# Mutating an antibody Fv against a Vulcanisaeta protein

The starting design is an antibody Fv that sits, mostly through its heavy-chain loops, on a ribose-phosphate pyrophosphokinase-like domain-containing protein from Vulcanisaeta. All structures and binding outcomes here are computed, not measured.

Target: MVGSSLIVAKYLVASFPWSSDVGIDVANALGLTHVVLETKQFPDGESYVRYPVDVSTYDGLILIQRAYPEQNTRLIQAMLAIHAARDLGVKHVHVILPYLPTQGRTGGLGTVSQ

Starting design: VH: QVQLVQSGAEVKKPGSSVKVSCKASGGDILLSAISWVRQAPGQGLEWMGWILRLFDQKNYAQKFQGRVIITADESSNTAYMELNSLKSEDTAVYYCAKTLLYFKNDNGEETPNDGEIWGQGTMVTVSS VL: DIVLTQTPLSLPVSLGDQASISCRSSQSLVYSNGDNFLHWYLQKPGQSPKLLIYKASNRYSGVPDRFSGSGSGTDFTLKISRVEAEDLGVYFCSQDLPDYPETFGAGTKLELK

Folding the sequences together gives this model.
Amino acid sequence: MVGSSLIVAKYLVASFPWSSDVGIDVANALGLTHVVLETKQFPDGESYVRYPVDVSTYDGLILIQRAYPEQNTRLIQAMLAIHAARDLGVKHVHVILPYLPTQGRTGGLGTVSQ
Amino acid sequence: QVQLVQSGAEVKKPGSSVKVSCKASGGDILLSAISWVRQAPGQGLEWMGWILRLFDQKNYAQKFQGRVIITADESSNTAYMELNSLKSEDTAVYYCAKTLLYFKNDNGEETPNDGEIWGQGTMVTVSS
Amino acid sequence: DIVLTQTPLSLPVSLGDQASISCRSSQSLVYSNGDNFLHWYLQKPGQSPKLLIYKASNRYSGVPDRFSGSGSGTDFTLKISRVEAEDLGVYFCSQDLPDYPETFGAGTKLELK
Repeated sequence: MVGSSLIVAKYLVASFPWSSDVGIDVANALGLTHVVLETKQFPDGESYVRYPVDVSTYDGLILIQRAYPEQNTRLIQAMLAIHAARDLGVKHVHVILPYLPTQGRTGGLGTVSQ
Repeated sequence: QVQLVQSGAEVKKPGSSVKVSCKASGGDILLSAISWVRQAPGQGLEWMGWILRLFDQKNYAQKFQGRVIITADESSNTAYMELNSLKSEDTAVYYCAKTLLYFKNDNGEETPNDGEIWGQGTMVTVSS
Repeated sequence: DIVLTQTPLSLPVSLGDQASISCRSSQSLVYSNGDNFLHWYLQKPGQSPKLLIYKASNRYSGVPDRFSGSGSGTDFTLKISRVEAEDLGVYFCSQDLPDYPETFGAGTKLELK
């Protein structure tokens, strides 16, 4: 299938702590390992994100973050996680933003590929 | 286990369009690789294209490029195939299928997944 | 596109016979990871195709062990060691080599003599 080389690669599912229920469900559906990211927010508002495993051995990453509540902080956390993975040599990072509530609208799972 | 249920048979005139639906249950369409394959009466199978929303991936067979639109709607858990500018040679049974994903786990092994599932088929007849 | 040529197109059998179906590809179906992206399906009348063998030799879940696949590169074979009535129908090979359009063989009709 055209474009199918992405689905024959080694992938990891990683979620933020708030999003770990979705992360477990996605990982089980795909038969993949799931890990939960380590996060801290420092008193000055800086965010810290760390992978609890060596991600450099993976071709791709499926990253899961509920961006609500505190949309700005959680989107920054996702961006930090993307950057950290890419700095460690992960080639494909796909972000799932489950249910992004827009004032009472029903949301689906959103994806951001890099 | 995922199941795929397709919309009912349709009779169309040449030059019109058809949109076939493929509703998934027991799984999430976002995480499914959905292919569309057709079979003219008494003929073999012809791949039309595929979609995987998880990776924002969709591609069409060159024969159908410009006439086919494949989409997936996460809120209804339904994939769609729309074929435009219908001709009599487009008369066929149209299938959606969830195909195998060959992801590898930590050990480099192919992972088990829901497997391959086909919809029941949708007969589309194009006649004047 | 990658062309798959099946032989024979019709295979008359008696129940209990061994059956053998060939699929030849116009180019190698070996991917860079060593896997052969050639699959076998059975389609019974009025039904959708059902996967039997994936990646040349792996039996799909629930497929009886009388079905076996072999071959590599361009030449592949499906064998049925003892044909049962439920095995009658049309057999297709398919290829989905990554980043190539998926294609199918023309089919082999397995039917009673």

Heavy- and light-chain residues are prefixed H: and L: and numbered sequentially along each chain; target residues have no prefix.

H:Leu54, H:Phe55 and H:Phe103 cover a largely hydrophobic patch that includes Tyr11, Leu30, Leu32, Ile62 and Ile96. H:Lys104 pairs backbones with Ala9, and both chains meet the target's N-terminal segment.

## H:p.Leu52Phe, H:p.Tyr102Gly and H:p.Asn113His

H:Leu52 has no stable contact, H:Tyr102 grazes Ile7 and Val8, and H:Asn113 grazes Ala29. What's the verdict on these mutations?

Neutral: predicted binding is about the same, so the starting design remains the reference, the best so far. H:Phe52 reaches Leu6, H:Gly102 skims Val8 and H:His113 sits free. Gains and losses may cancel.

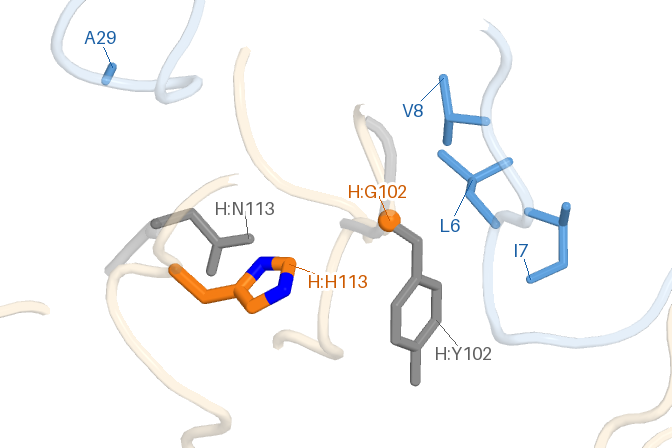
H:p.Tyr102Gly and H:p.Asn113His near Ile7, Val8 and Ala29, with old side chains gray, new ones orange and target residues blue. Dashes in these pictures mark polar contacts in a single prediction; the description keeps to bonds found in a majority of the models.

## H:p.Leu52Phe and L:p.Asp96Ser

H:Leu52 lacks a partner, and L:Asp96 only brushes Ser4. Would this variant bind better or worse than the reference?

Better, by prediction, and it becomes the reference. H:Phe52 rests against Ile7, while L:Ser96 makes no lasting contact. The ring may fill a gap, though removing the charge could also help.

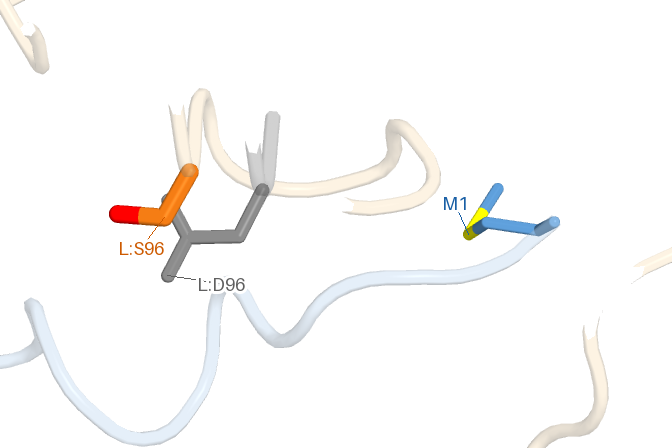
L:p.Asp96Ser, shown with Met1.

## L:p.Asp35Asn, L:p.Ser96Asn and L:p.Tyr100Ala

Of the old residues, only L:Tyr100 reaches the target, brushing Gly3. Is this variant affinity-enhancing, affinity-reducing or neutral?

Affinity-enhancing in the model, so all three mutations carry forward. L:Asn96 and L:Ala100 both form backbone hydrogen bonds with Ser4. Removing the bulky ring plausibly lets the main chains approach.

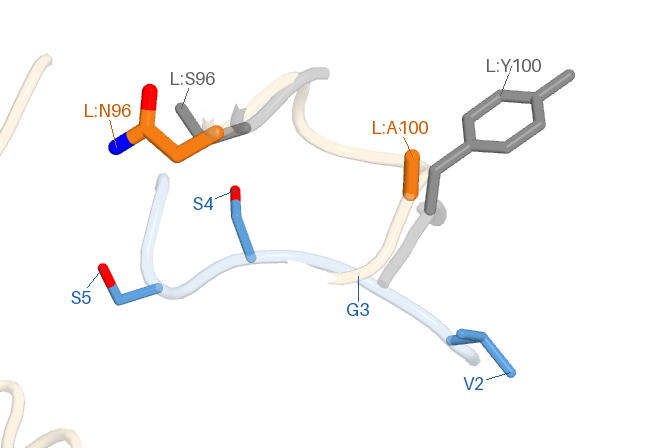
L:p.Tyr100Ala and L:p.Ser96Asn beside Val2 through Ser5.

## H:p.Tyr102Lys and L:p.Asp99Val

H:Tyr102 leans on Leu6, and L:Asp99 skims Val2 and Gly3. How does this pair of mutations fare?

Very unfavourably, with far weaker predicted binding. No reliable pose emerges, so new contacts are unknown; a charge beside hydrophobic Leu6 is one possible cause.

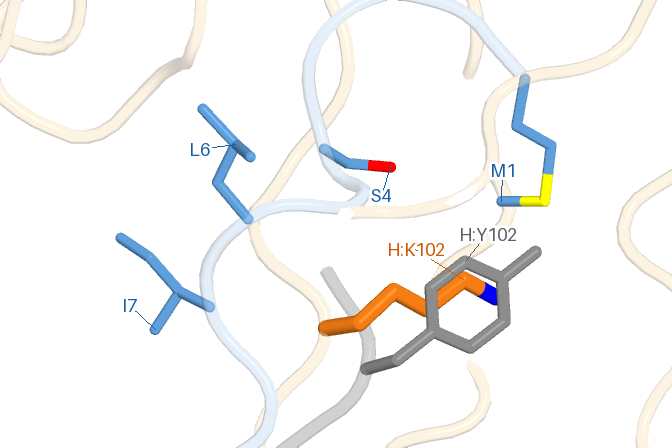
H:p.Tyr102Lys with Met1, Ser4, Leu6 and Ile7.

## H:p.Leu54Val, H:p.Phe103Pro and L:p.Pro98Glu

H:Leu54 contacts Ile96; H:Phe103 contacts Ile7, Tyr11 and Leu32; L:Pro98 contacts Leu6 and Val8. Should the variant bind better or worse?

Far worse than the reference, the model predicts, and it cannot be placed with confidence. Shrinking or charging three nonpolar contacts probably removes too much packing.

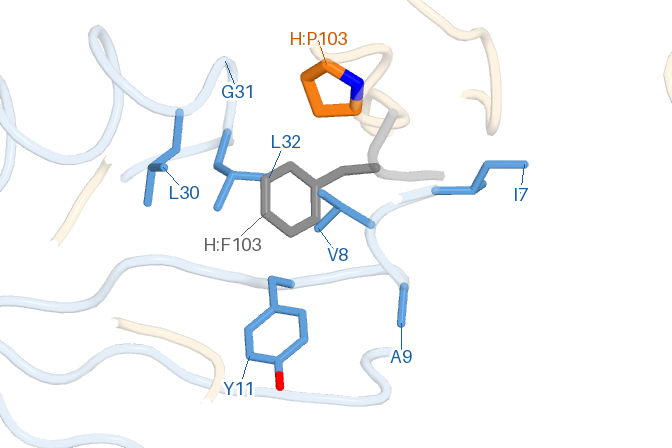
H:p.Phe103Pro among Ile7, Tyr11, Leu30 and Leu32.

## H:p.Trp50Glu, H:p.Phe103Tyr and L:p.Ala100Gln

H:Trp50 hydrogen-bonds to Gly3 and covers Ser4 and Ser5. H:Phe103 occupies its hydrophobic patch, and L:Ala100 pairs with Ser4. Is affinity enhanced, reduced or unchanged?

Predicted affinity is greatly reduced. H:Glu50 keeps only Ser4, H:Tyr103 trades Tyr11 for Leu30, and L:Gln100 pairs with Val2. H:Lys104 also loses its bond to Ala9, suggesting that the N-terminal segment shifts.

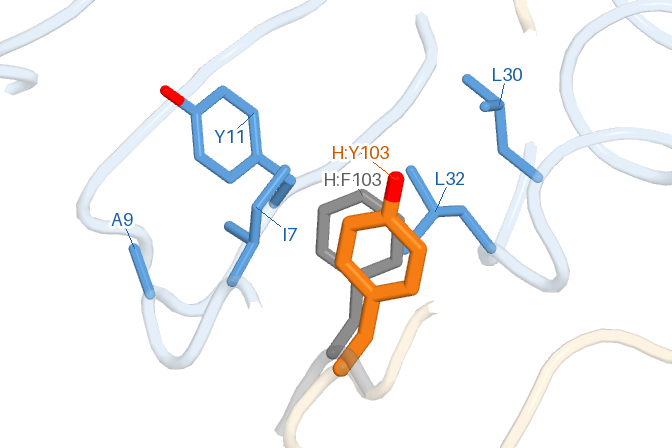
H:p.Phe103Tyr with Ile7, Tyr11, Leu30 and Leu32.

## H:p.Leu54Pro and L:p.Phe37Thr

H:Leu54 lies against Ile96, and L:Phe37 against Leu6. What's the verdict on replacing them?

Unfavourable, with weaker modelled binding. H:Pro54 merely grazes His94, Ile96 and Thr111, and L:Thr37 hardly reaches Leu6. Both seem too short to pack well.

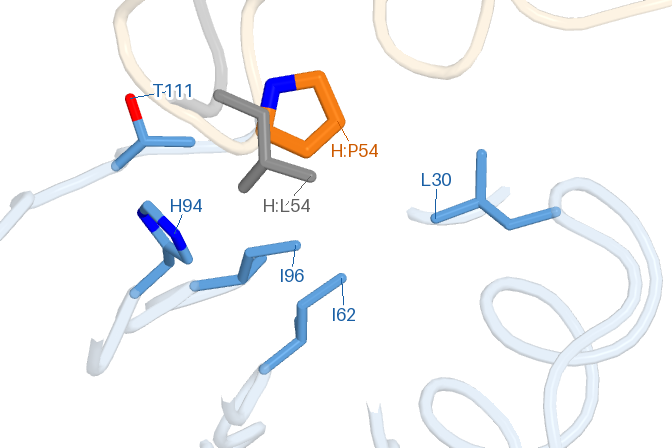
H:p.Leu54Pro near Ile62, His94, Ile96 and Thr111.

## H:p.Ser32Met and H:p.Trp50Leu

H:Ser32 has no stable contact, while H:Trp50 bonds to the Gly3 backbone and covers Ser4 and Ser5. Would binding be better or worse?

Better, as computed, making this the new reference. H:Met32 stays clear of the target and H:Leu50 only brushes Ser4, so their own contacts do not explain the gain. Elsewhere H:Leu31 gains Ala29 and H:Leu54 gains Leu30, perhaps because the Fv settles against that helix.

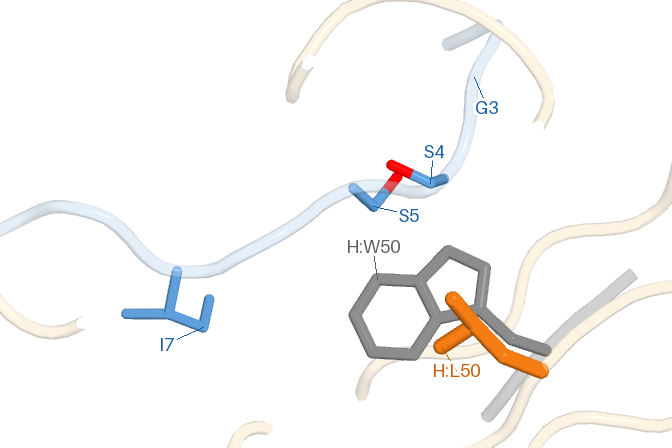
H:p.Trp50Leu beside Gly3, Ser4, Ser5 and Ile7.

## H:p.Leu100Tyr and L:p.Glu102Ser

H:Leu100 skims Leu6, and L:Glu102 has no regular partner. How would you classify this variant's effect on affinity?

Affinity-reducing, by prediction. H:Tyr100 holds no contact and L:Ser102 grazes Ser4. Packing on Ala29, Leu30 and Val8 is lost elsewhere, so the mutated residues may support loop shape.

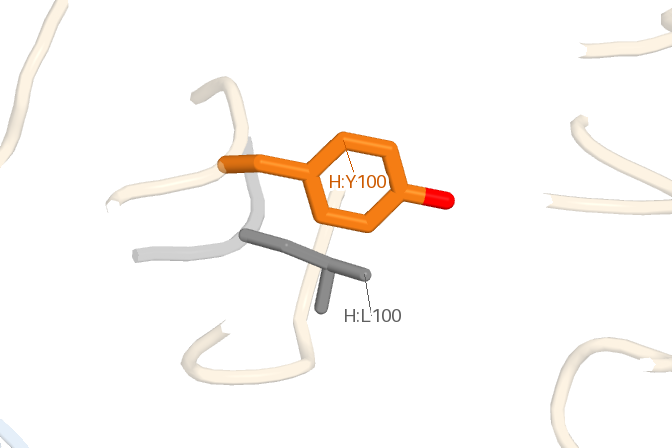
H:p.Leu100Tyr, with no target residue near enough to draw.

## H:p.Phe52Leu and L:p.Ala100Tyr

H:Phe52 rests on Ile7, and L:Ala100 pairs with Ser4. What's the verdict on restoring both starting residues?

Unfavourable: expected binding weakens. L:Tyr100 keeps the Ser4 bond and adds another, but H:Leu52 loses Ile7, as does H:Phe55. Lost hydrophobic packing seems the likelier cause, although neither mutation is tested alone.

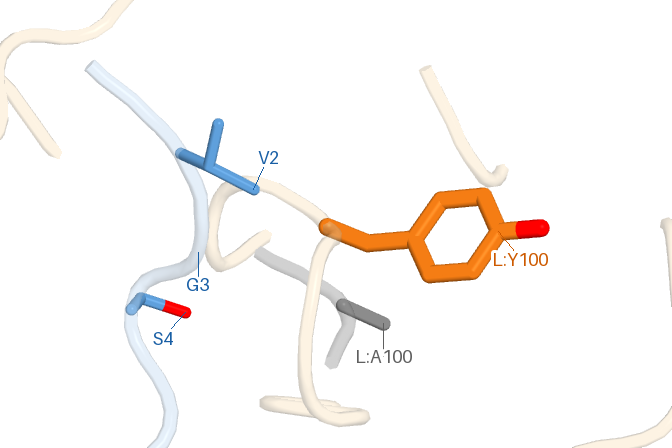
L:p.Ala100Tyr with Val2, Gly3 and Ser4.

## H:p.Phe103Leu and L:p.Asn96Gln

H:Phe103 touches Ile7, Tyr11 and Leu32; L:Asn96 bonds to Ser4 and touches Leu6. Would this variant bind better or worse?

Worse than the reference, in the model. H:Leu103 keeps those partners and adds Leu30, but L:Gln96 loses Leu6, and the salt bridge from H:Asp106 to Lys10 breaks. Leucine may reach the same neighbours without fitting as snugly.

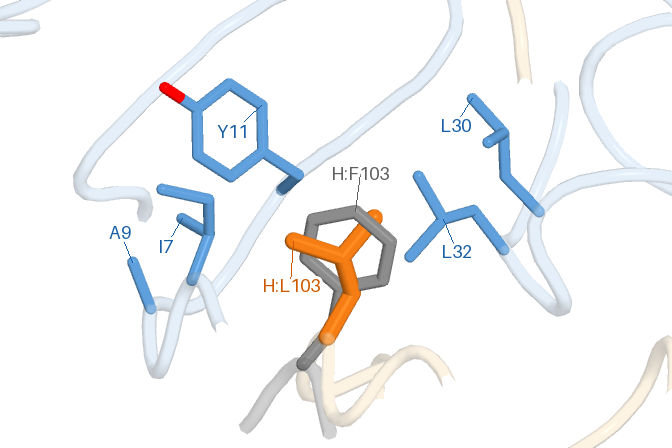
H:p.Phe103Leu among Ile7, Tyr11, Leu30 and Leu32.

## H:p.Phe103Tyr and L:p.Leu97Phe

H:Phe103 sits in the same patch, and L:Leu97 has a backbone hydrogen bond with Ser4. Does affinity rise, fall or hold?

It is predicted to fall. H:Tyr103 exchanges Ile7 for Val8, and L:Phe97 gives up the bond, only brushing Ser5. The hydroxyl may suit this nonpolar site poorly, but the lost bond could matter too.

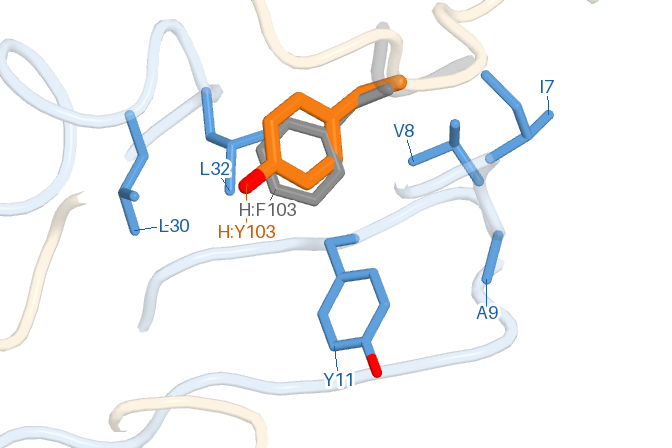
H:p.Phe103Tyr near Ile7, Val8, Tyr11 and Leu32.

## H:p.Phe55Tyr and L:p.Ala100Lys

H:Phe55 nestles against Ile7, Tyr11 and His94, while L:Ala100 pairs with Ser4. How do these mutations fare?

Very unfavourably, with much weaker computed binding. L:Lys100 still bonds to Ser4, but H:Tyr55 and H:Phe52 both lose Ile7. The hydroxyl may disturb the aromatic cluster, and the new charge may contribute.

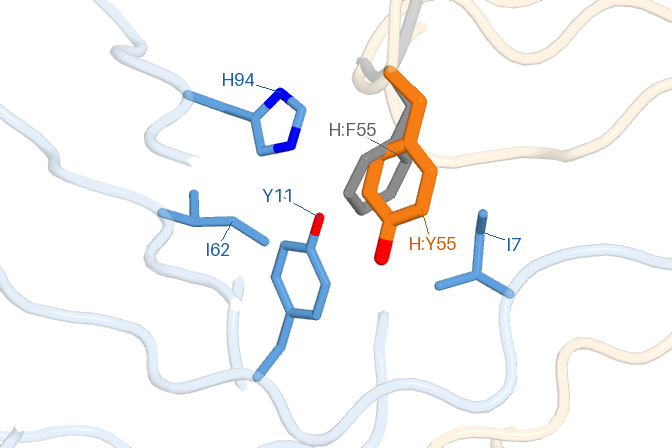
H:p.Phe55Tyr with Ile7, Tyr11, Ile62 and His94.

## H:p.Thr111Ile, L:p.Asn96Asp and L:p.Ala100Tyr

H:Thr111 has no steady partner. L:Asn96 and L:Ala100 bond to Ser4, the former also touching Leu6. Is the variant enhancing, reducing or neutral?

Affinity-reducing, as modelled. H:Ile111 and L:Asp96 make no lasting contact, and L:Tyr100 just skims Val2 and Gly3. Losing both Ser4 bonds probably loosens the N-terminal segment.

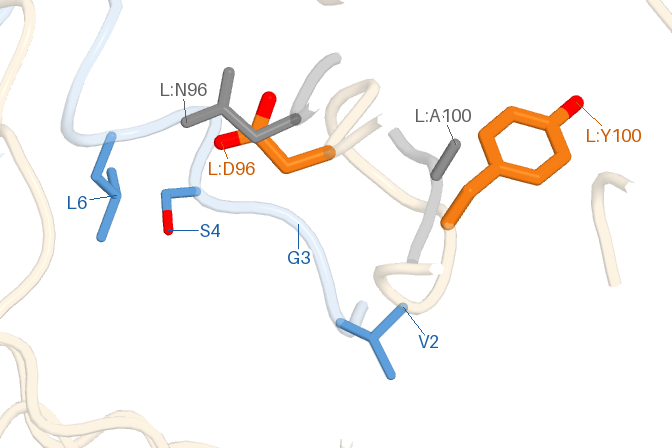
L:p.Asn96Asp and L:p.Ala100Tyr beside Val2, Gly3, Ser4 and Leu6.

## H:p.Asp28Leu, L:p.Tyr31Arg and L:p.Ala100Ser

H:Asp28 contacts Leu109, L:Tyr31 contacts Val8, and L:Ala100 pairs with Ser4. What's the verdict here?

Neutral. Predicted binding is essentially unchanged, and the reference stays. H:Leu28 moves to Thr106, L:Arg31 keeps Val8, and L:Ser100 loses the backbone bond. New packing of H:Asn59 on Gly3 may compensate.

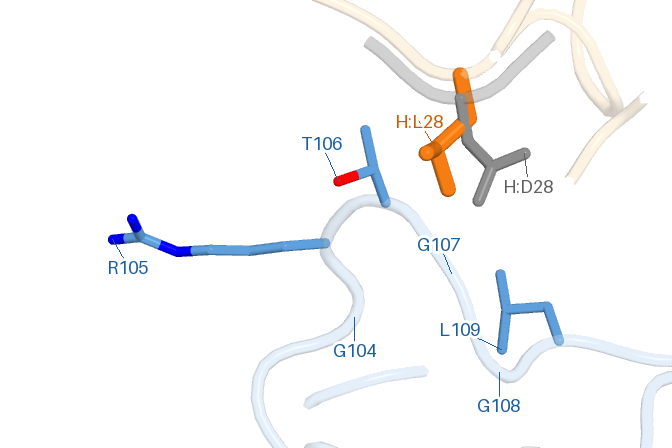
H:p.Asp28Leu alongside Gly104 through Leu109.

## H:p.Arg53Phe and H:p.Asp106Glu

H:Arg53 grazes Thr111, and H:Asp106 forms a salt bridge with Lys10. Would this variant bind better or worse?

Worse, the model predicts. H:Glu106 keeps the bridge and adds a hydrogen bond to Tyr58, but H:Phe53 and H:Leu30 both lose Thr111. Loosening that edge may outweigh the added bond.

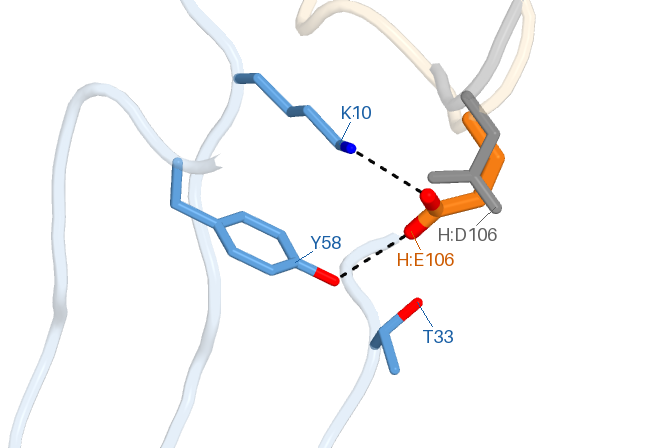
H:p.Asp106Glu with Lys10, Thr33 and Tyr58.

## The final design and what the target wants

The best design carries H:p.Ser32Met, H:p.Trp50Leu, H:p.Leu52Phe, L:p.Asp35Asn, L:p.Asp96Asn and L:p.Tyr100Ala. It is predicted to bind far better than the start, with a confidently modelled interface.

Final design: VH: QVQLVQSGAEVKKPGSSVKVSCKASGGDILLMAISWVRQAPGQGLEWMGLIFRLFDQKNYAQKFQGRVIITADESSNTAYMELNSLKSEDTAVYYCAKTLLYFKNDNGEETPNDGEIWGQGTMVTVSS VL: DIVLTQTPLSLPVSLGDQASISCRSSQSLVYSNGNNFLHWYLQKPGQSPKLLIYKASNRYSGVPDRFSGSGSGTDFTLKISRVEAEDLGVYFCSQNLPDAPETFGAGTKLELK

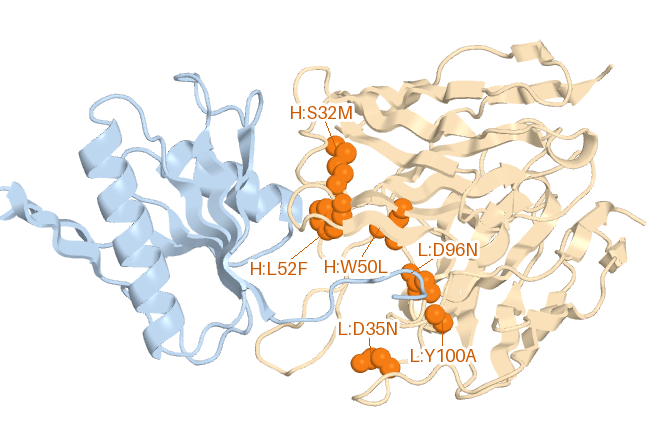
The final complex, with the target pale blue, the binder pale orange and side chains that differ from the start as orange spheres.

Every variant combines mutations, so preferences at single positions are inferences. The predictions favour a hydrophobic core: phenylalanines at H:52, H:55 and H:103 around Ile7, the latter two also meeting Tyr11, and H:Leu54 against Leu30, Ile62 and Ile96.

Along the N-terminal segment, they favour neutral L:Asn96, L:Leu97 and small L:Ala100 making backbone bonds with Ser4, and H:Tyr102, L:Phe37 and L:Pro98 covering Leu6. H:Lys104 pairs with Ala9, and an acid at H:106 meets Lys10. Leucine is preferred to tryptophan at H:50, at least alongside H:Met32.

The predictions disfavour variants that add hydroxyls or prolines to the core, shorten its side chains, or put charges beside Leu6. An extra hydrogen bond does not appear to make up for lost hydrophobic packing.